# Editing a minibinder against a putative HTH domain antitoxin

The target, a putative HTH domain antitoxin from Thermoanaerobacteraceae: MTAGVFNMAKVTLELPDEVLPLVAEGQDPVPGLKRRLAVALYAEGALSMGSAALLAGMPYMDFWELVTGLGLGPRYTEQHYKEDVKALKELGLL

The starting binder, 66 residues long: SPDFKSAEEMRQAIFELEHVIGNQEALLKELEDEGKEEDKKLIADIKEDIKQLYAELEKVKRELAQ

Structure prediction before any mutation:
């Protein structure tokens, strides 16, 4: 998948009236819908962090903070911890 | 402790320390929620490392404030 550039298409959605206020940020529901779609596709592994941020219309670090706040960011494992401890000890921080 | 030469280096170090601490806190929470006996030593090690990293973070913040 080519990161950073999308070919565009249009779709039409019919949504219950009570759902639109939940996703709208102002008068236009489209940005909120794109953001939520981007989060879902990232969480499914269908898009990379960078491609999902682009779809969401967000800077990379803002999208990273959003998904990590939801518990969906790159998983930090015991192996990552061991590597970080080694690096921190070499720097004298541990 | 590392010697820092500029305010920019200290701000970068603060950012990196907060990032690593956040990651280790997330891992710690996962391990504590699972509660596996085999993870008890790892949990203790992570708690001690987080404590030392917070101490280093506060040291850099104090130096930056000078």
């Amino acid at each position: 998948m080519t990161a950073g550039v999308f070919n565009m298409a249009k779709v039409t959605l019919e949504l219950p009236d009570e759902v639109l206020p939940l996703v709208a940020e102002g008068q236009d529901p489209v940005p909120g819908l794109k953001r939520r779609l981007a989060v879902a596709l990232y969480a499914e592994g269908a898009l990379s962090m960078g491609s999902a941020a682009l779809l969401a219309g967000m800077p990379y670090m803002d999208f990273w903070e959003l998904v990590t706040g939801l518990g969906l960011g790159p998983r930090y494992t015991e192996q990552h911890y061991k590597e970080d401890v080694k690096a921190l000890k070499e720097l004298g921080l541990l | 402790s590392p010697d820092f030469k500029s305010a920019e280096e200290m701000r970068q170090a603060i950012f990196e320390l907060e990032h690593v601490i956040g990651n280790q806190e997330a891992l710690l929470k996962e391990l504590e929620d699972e509660g596996k006996e085999e993870d008890k030593k790892l949990i203790a090690d992570i708690k001690e490392d987080i404590k030392q990293l917070y101490a280093e973070l506060e040291k850099v913040k104090r130096e930056l404030a000078q």

The site on the target included a patch around Met49, Tyr60, Met61 and Trp64, a loop carrying Arg75 and Tyr76, a helix running from Glu78 to Leu91, and a tail ending in Leu93 and Leu94. All structures and binding effects here were predicted, and none were measured. The starting binder, the first lead, could not be placed on the target with confidence.

Round 1. Introducing N23Y, L42Y and D45M was predicted to lower binding. These edits put bulky side chains on both of the binder's helices. Neither version settled into a reliable pose, so no contacts could explain the decline.

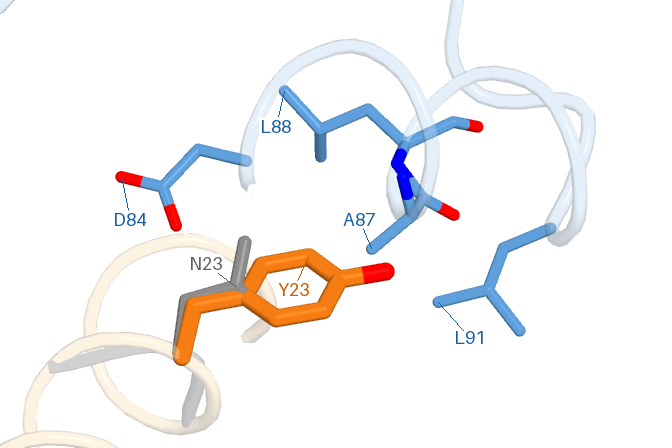
N23Y near target Asp84, Ala87, Leu88 and Leu91, with the old binder laid onto the new pose; old side chains are gray, new ones orange and target residues blue. Here and below, any dashes link polar atoms that lie close in one sampled model; only those that persist from model to model count as bonds in the text.

Round 2. In the N23E, Q24N and E30T variant, modelled binding was weaker than in the current lead. The edits moved a negative charge along the binder's first helix and shortened position 24. The pose stayed uncertain, leaving the cause unknown.

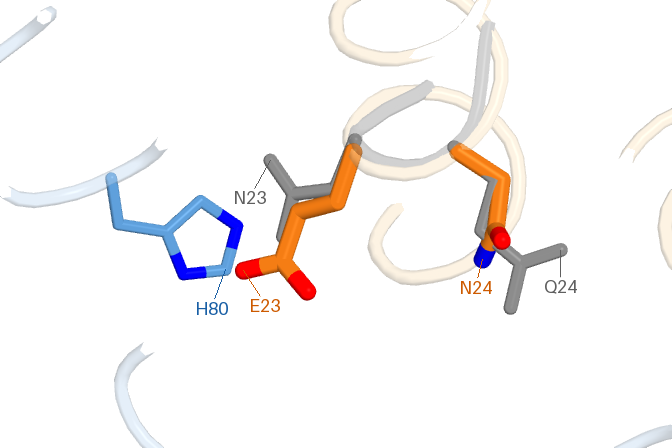
Q24N and N23E with target His80, the old binder laid onto the new pose.

Round 3. Introduced into the current lead, H19V, L53E and E56K produced about no net change in predicted binding. Contacts did appear: binder Val19 grazed target Met61, Glu53 lay against target Leu88 and Leu94, and Lys56 against target Leu93. Charged residues may be indifferent partners for leucines. The edits were not kept.

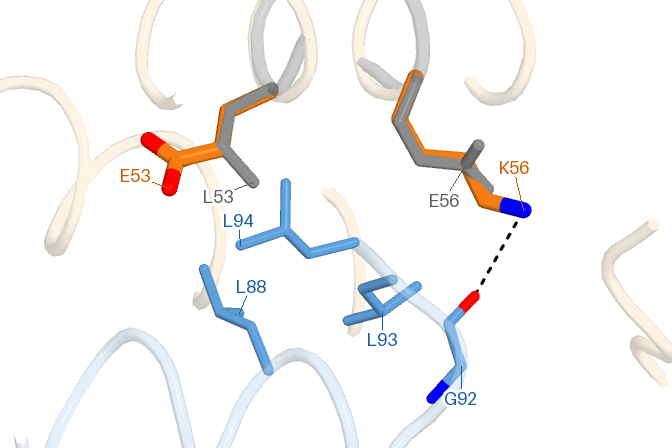
L53E and E56K with target Leu88, Gly92, Leu93 and Leu94, the old binder laid onto the new pose.

Round 4. N23H, L27Y and L42M, compared with the current lead, were predicted to reduce affinity. Adding rings to the binder's first helix and a flexible methionine to its second gave no dependable pose to interpret.

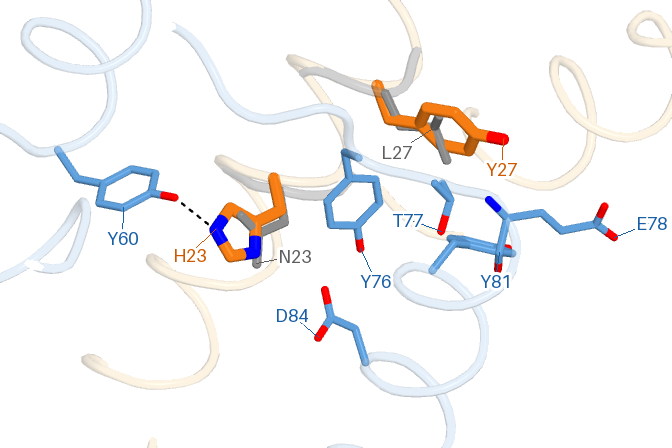
L27Y and N23H with target Tyr60, Tyr76, Thr77, Glu78, Tyr81 and Asp84, the old binder laid onto the new pose.

Round 5. With E16Q, Q24F and D49V, the binder was expected to hold the target more tightly. A defined pose emerged, with binder Phe24 nestled among target Tyr76, Tyr81, Asp84, Val85 and Leu88. On the second helix, Val49 met target Leu94, while Gln16 on the first brushed target Leu91. Shedding two negative charges and adding nonpolar surface plausibly suited this largely hydrophobic face. This design became the current lead.

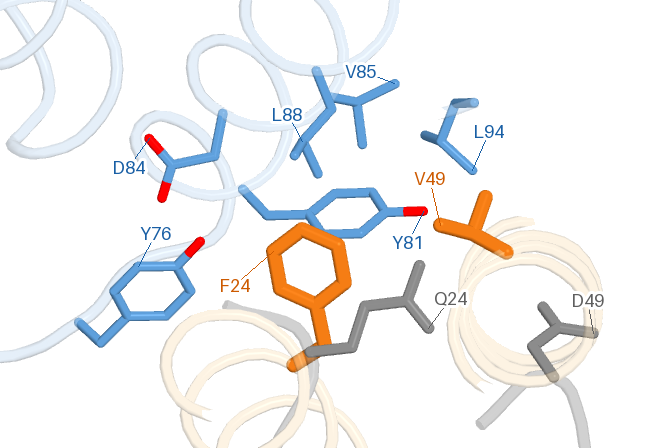
Q24F and D49V with target Tyr76, Tyr81, Asp84, Val85, Leu88 and Leu94.

Round 6. Introducing F24Y, E30M and E56F was predicted to lower binding sharply, and the pose became uncertain. Binder Glu30 had formed a salt bridge with target Arg75, which methionine cannot do. The hydroxyl added at 24 may have crowded that site, and a ring replaced Glu56, which had rested on target Leu93. Any of these could have contributed.

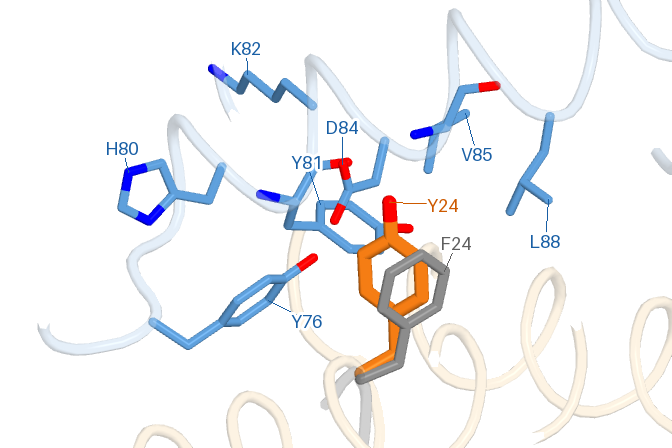
F24Y laid onto the earlier pose, with target Tyr76, His80, Tyr81, Lys82, Asp84, Val85 and Leu88.

Round 7. In the V20D, F24L and D45E variant, predicted binding was weaker, again without a trustworthy pose. Binder Val20 had sat against target Leu88, probably a poor place for a charge. Leucine also removed the ring at 24, and glutamate lengthened a side chain that had only skimmed target Tyr81.

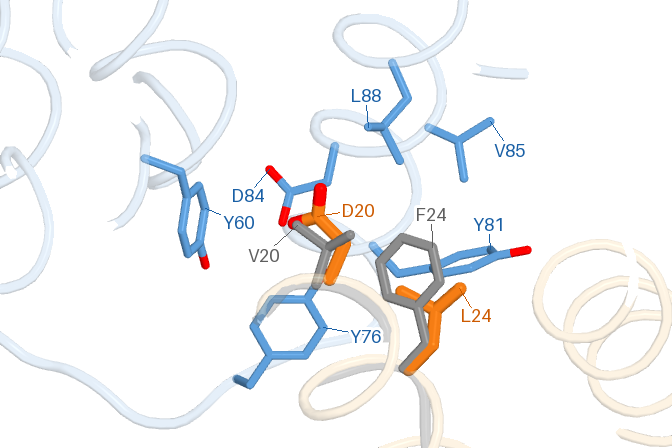
F24L and V20D laid onto the earlier pose, with target Tyr60, Tyr76, Tyr81, Asp84, Val85 and Leu88.

Round 8. Introduced into the current lead, F24S and V49T produced a large gain in predicted binding. Binder Ser24 kept only target Tyr81 from the phenylalanine's broad footprint. Thr49 left target Leu94 to pack on Tyr81 and hydrogen-bond to it. Farther away, binder Gln12 gained packing on target Pro59 and Met61 and a hydrogen bond to the Met61 backbone, although Leu53 lost target Leu88. Together, the smaller residue and the new hydroxyl at 49 may have let the helices seat differently. Both edits were carried forward.

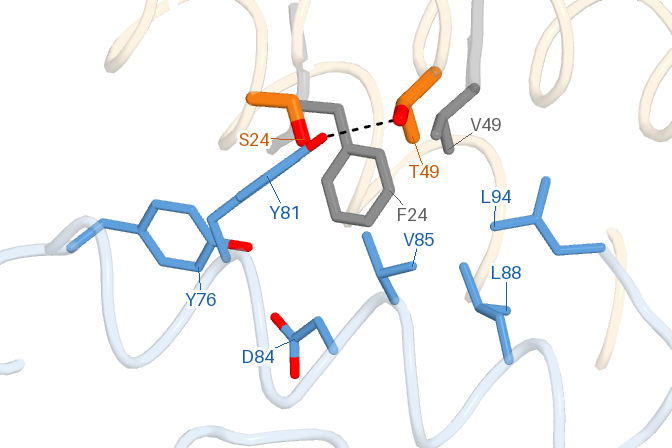
F24S and V49T with target Tyr76, Tyr81, Asp84, Val85, Leu88 and Leu94.

Round 9. N23D and L53A, compared with the current lead, were predicted to reduce affinity. Binder Asp23 still lay on target Tyr76 but brought a negative charge close to target Asp84. Ala53 hardly reached target Leu94, which leucine had packed against. Repulsion and lost packing were both plausible costs, and binder His19 also lost target Met49 and its hydrogen bond to Tyr60.

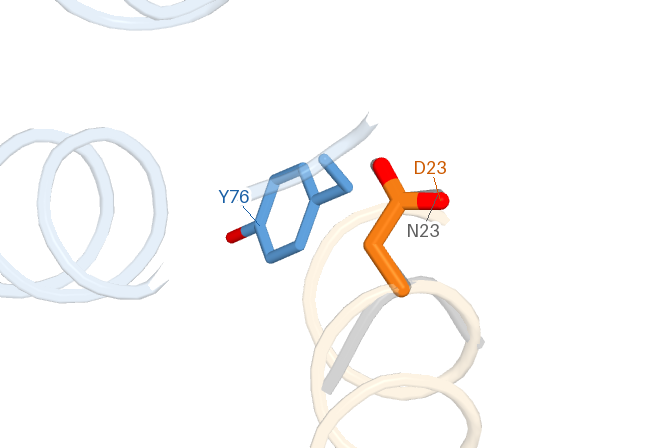
N23D with target Tyr76.

Round 10. The Q12F, Q16F and L17F variant was expected to bind far more weakly. All the new rings found hydrophobic partners, among them target Met61, Leu88, Leu91 and Leu93. But phenylalanine could not replace binder Gln12's hydrogen bonds to target Asp62 and the Met61 backbone. Binder positions 15, 16 and 19 also lost contacts with target Tyr60, suggesting that the bulk had displaced the helix.

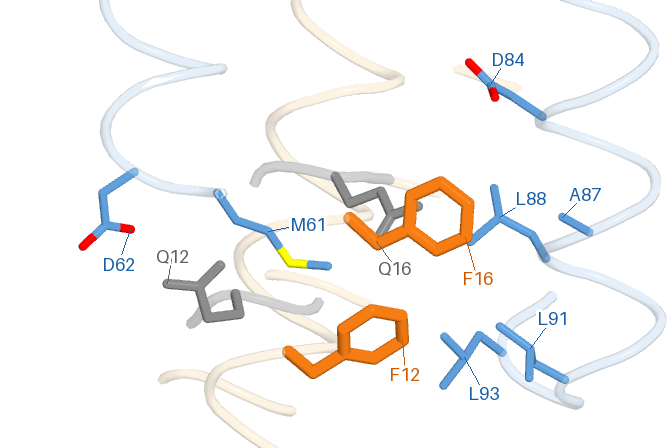
Q16F and Q12F with target Met61, Asp62, Asp84, Ala87, Leu88, Leu91 and Leu93.

Round 11. Introducing V20T, L27F and I46M was predicted to lower binding. Binder Thr20 kept target Leu88 but lost Asp84, and Phe27 traded target Tyr81 for Glu78. Met46 still touched Tyr81, yet binder Asp45 lost its hydrogen bond to that residue and Thr49 its packing. The larger ring at 27 may have disturbed the fit around this tyrosine.

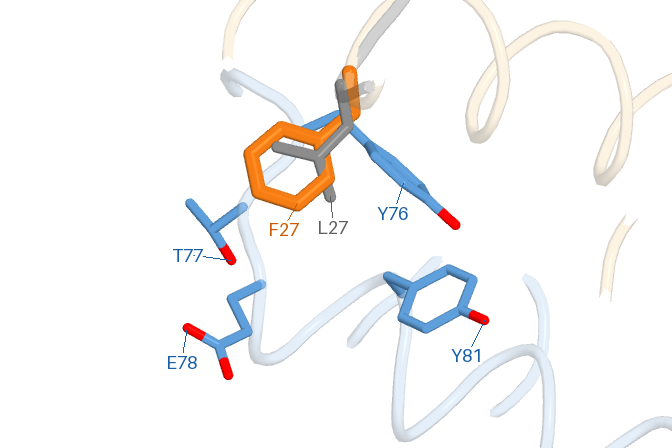
L27F with target Tyr76, Thr77, Glu78 and Tyr81.

Round 12. In the Q16Y and D45E variant, computed binding was weaker than in the current lead. Binder Tyr16 retained target Tyr60 and Leu88 and added Gly50 and Leu91. Glu45, however, lost the aspartate's hydrogen bond to target Tyr81, and binder Gln12 lost its bond to target Asp62. The wider packing apparently did not make up for those polar contacts.

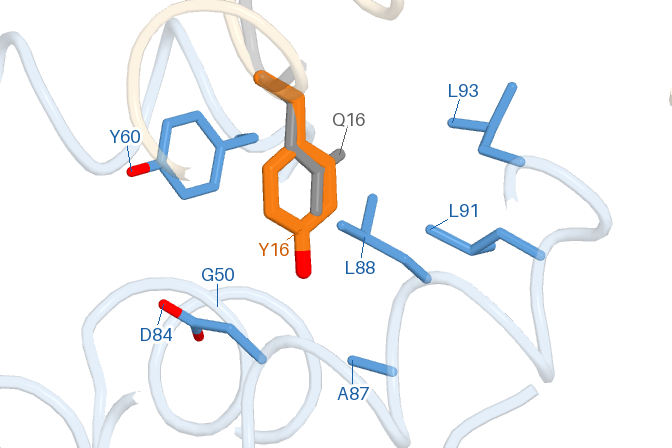
Q16Y with target Gly50, Tyr60, Asp84, Ala87, Leu88, Leu91 and Leu93.

Round 13. Introduced into the current lead, F15I, S24A and E56R produced a loss in predicted binding. Binder Phe15 had spanned target Tyr60, Met61 and Trp64, whereas isoleucine only grazed Met61. Ala24 and Arg56 kept their predecessors' partners, target Tyr81 and Leu93, so the missing ring was the likeliest cause.

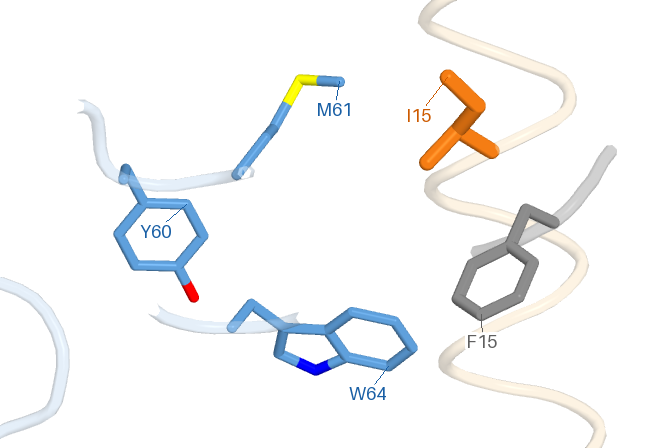
F15I with target Tyr60, Met61 and Trp64.

Round 14. Q12S, Q16I and I46L, compared with the current lead, were predicted to reduce affinity greatly. Binder Ser12, probably too short to match glutamine's reach, made no lasting contact. Ile16 gave up target Tyr60 and only brushed Leu88 and Leu91, while Leu46 stayed on target Tyr81. Binder His19 also lost its hydrogen bond to Tyr60, consistent with this end of the interface coming loose.

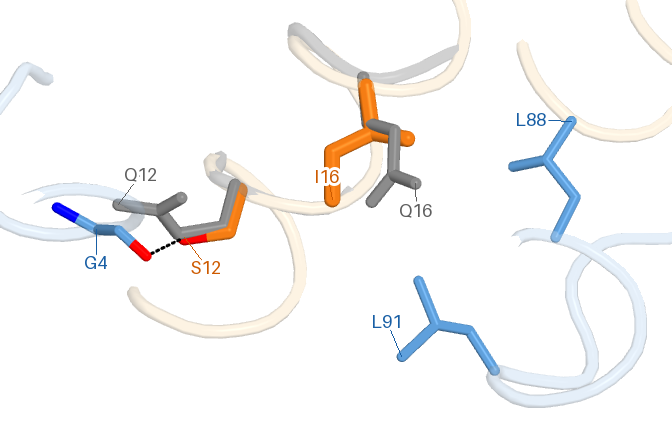
Q12S and Q16I with target Gly4, Leu88 and Leu91, the old binder laid onto the new pose.

Round 15. The L17Q, L27V and V60I variant was expected to bind more tightly. Binder Gln17 exchanged leucine's packing on target Leu88 for packing on Leu93 and a hydrogen bond to its backbone. The smaller Val27 kept target Tyr76 and swapped Thr77 and Tyr81 for Glu78. Binder Ile60 just reached Leu93, where valine had made no steady contact. Binder Phe4 gained Leu93 too, and Leu53 regained Leu88, so a firmer hold on the target's tail may explain the gain. This became the current lead.

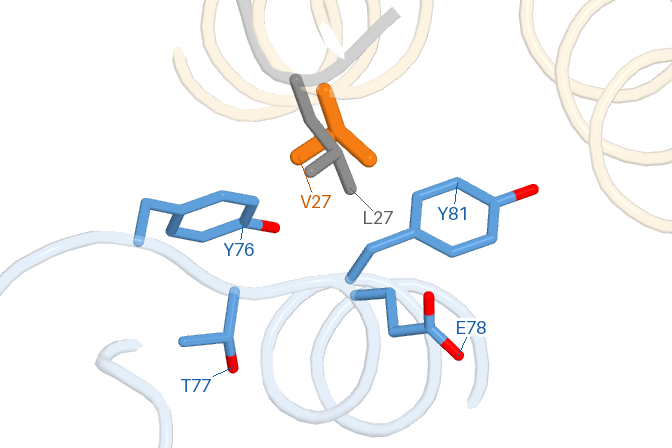
L27V with target Tyr76, Thr77, Glu78 and Tyr81.

Round 16. Introducing E8D, F15L and I46V was predicted to lower binding steeply, and no reliable pose remained. Each edit shrank a binder side chain: Glu8 had skimmed target Met61, Phe15 had covered Tyr60, Met61 and Trp64, and Ile46 had leaned on Tyr81. Losing the ring was again a suspect, though its effect could not be isolated.

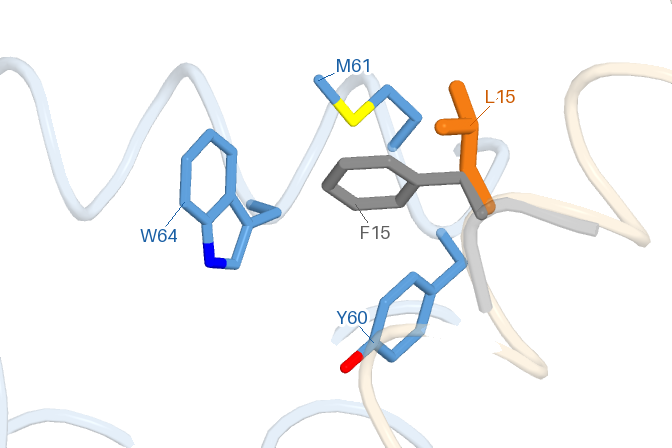
F15L with target Tyr60, Met61 and Trp64.

The best design overall came from round 15 and differed from the start by E16Q, L17Q, Q24S, L27V, D49T and V60I. Its interface was confidently modelled, and its predicted binding was far better.

The final sequence: SPDFKSAEEMRQAIFQQEHVIGNSEAVLKELEDEGKEEDKKLIADIKETIKQLYAELEKIKRELAQ

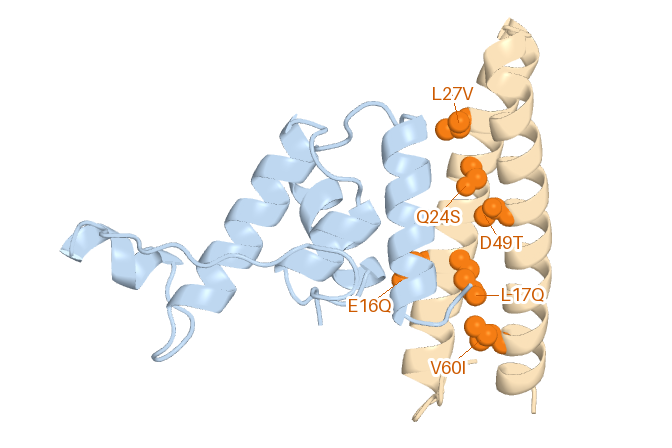
The final complex, with the target pale blue, the binder pale orange and the side chains that differ from the start as orange spheres.

What did this target want? Edits always came in groups, so each preference is an inference. Against the target's Tyr60, Met61 and Trp64 patch, the predictions favored an aromatic ring at binder position 15, supported by glutamines at 12 and 16 and histidine at 19. Around target Tyr81, they favored a small residue at 24, isoleucine at 46 and a hydrogen-bonding threonine at 49. Target Leu88 and the tail suited nonpolar Val20 and Leu53, with Gln17 reaching the Leu93 backbone. At the target's loop, the favored design placed a compact valine at 27 against Tyr76 and Glu30 opposite Arg75.

The predictions disfavored designs with added rings at binder positions 12, 16, 17 or 27, acidic residues at 20 or 23, or smaller side chains at 12 or 15. On this largely hydrophobic site, they favored modest side chains and well-placed hydrogen bonds over extra bulk.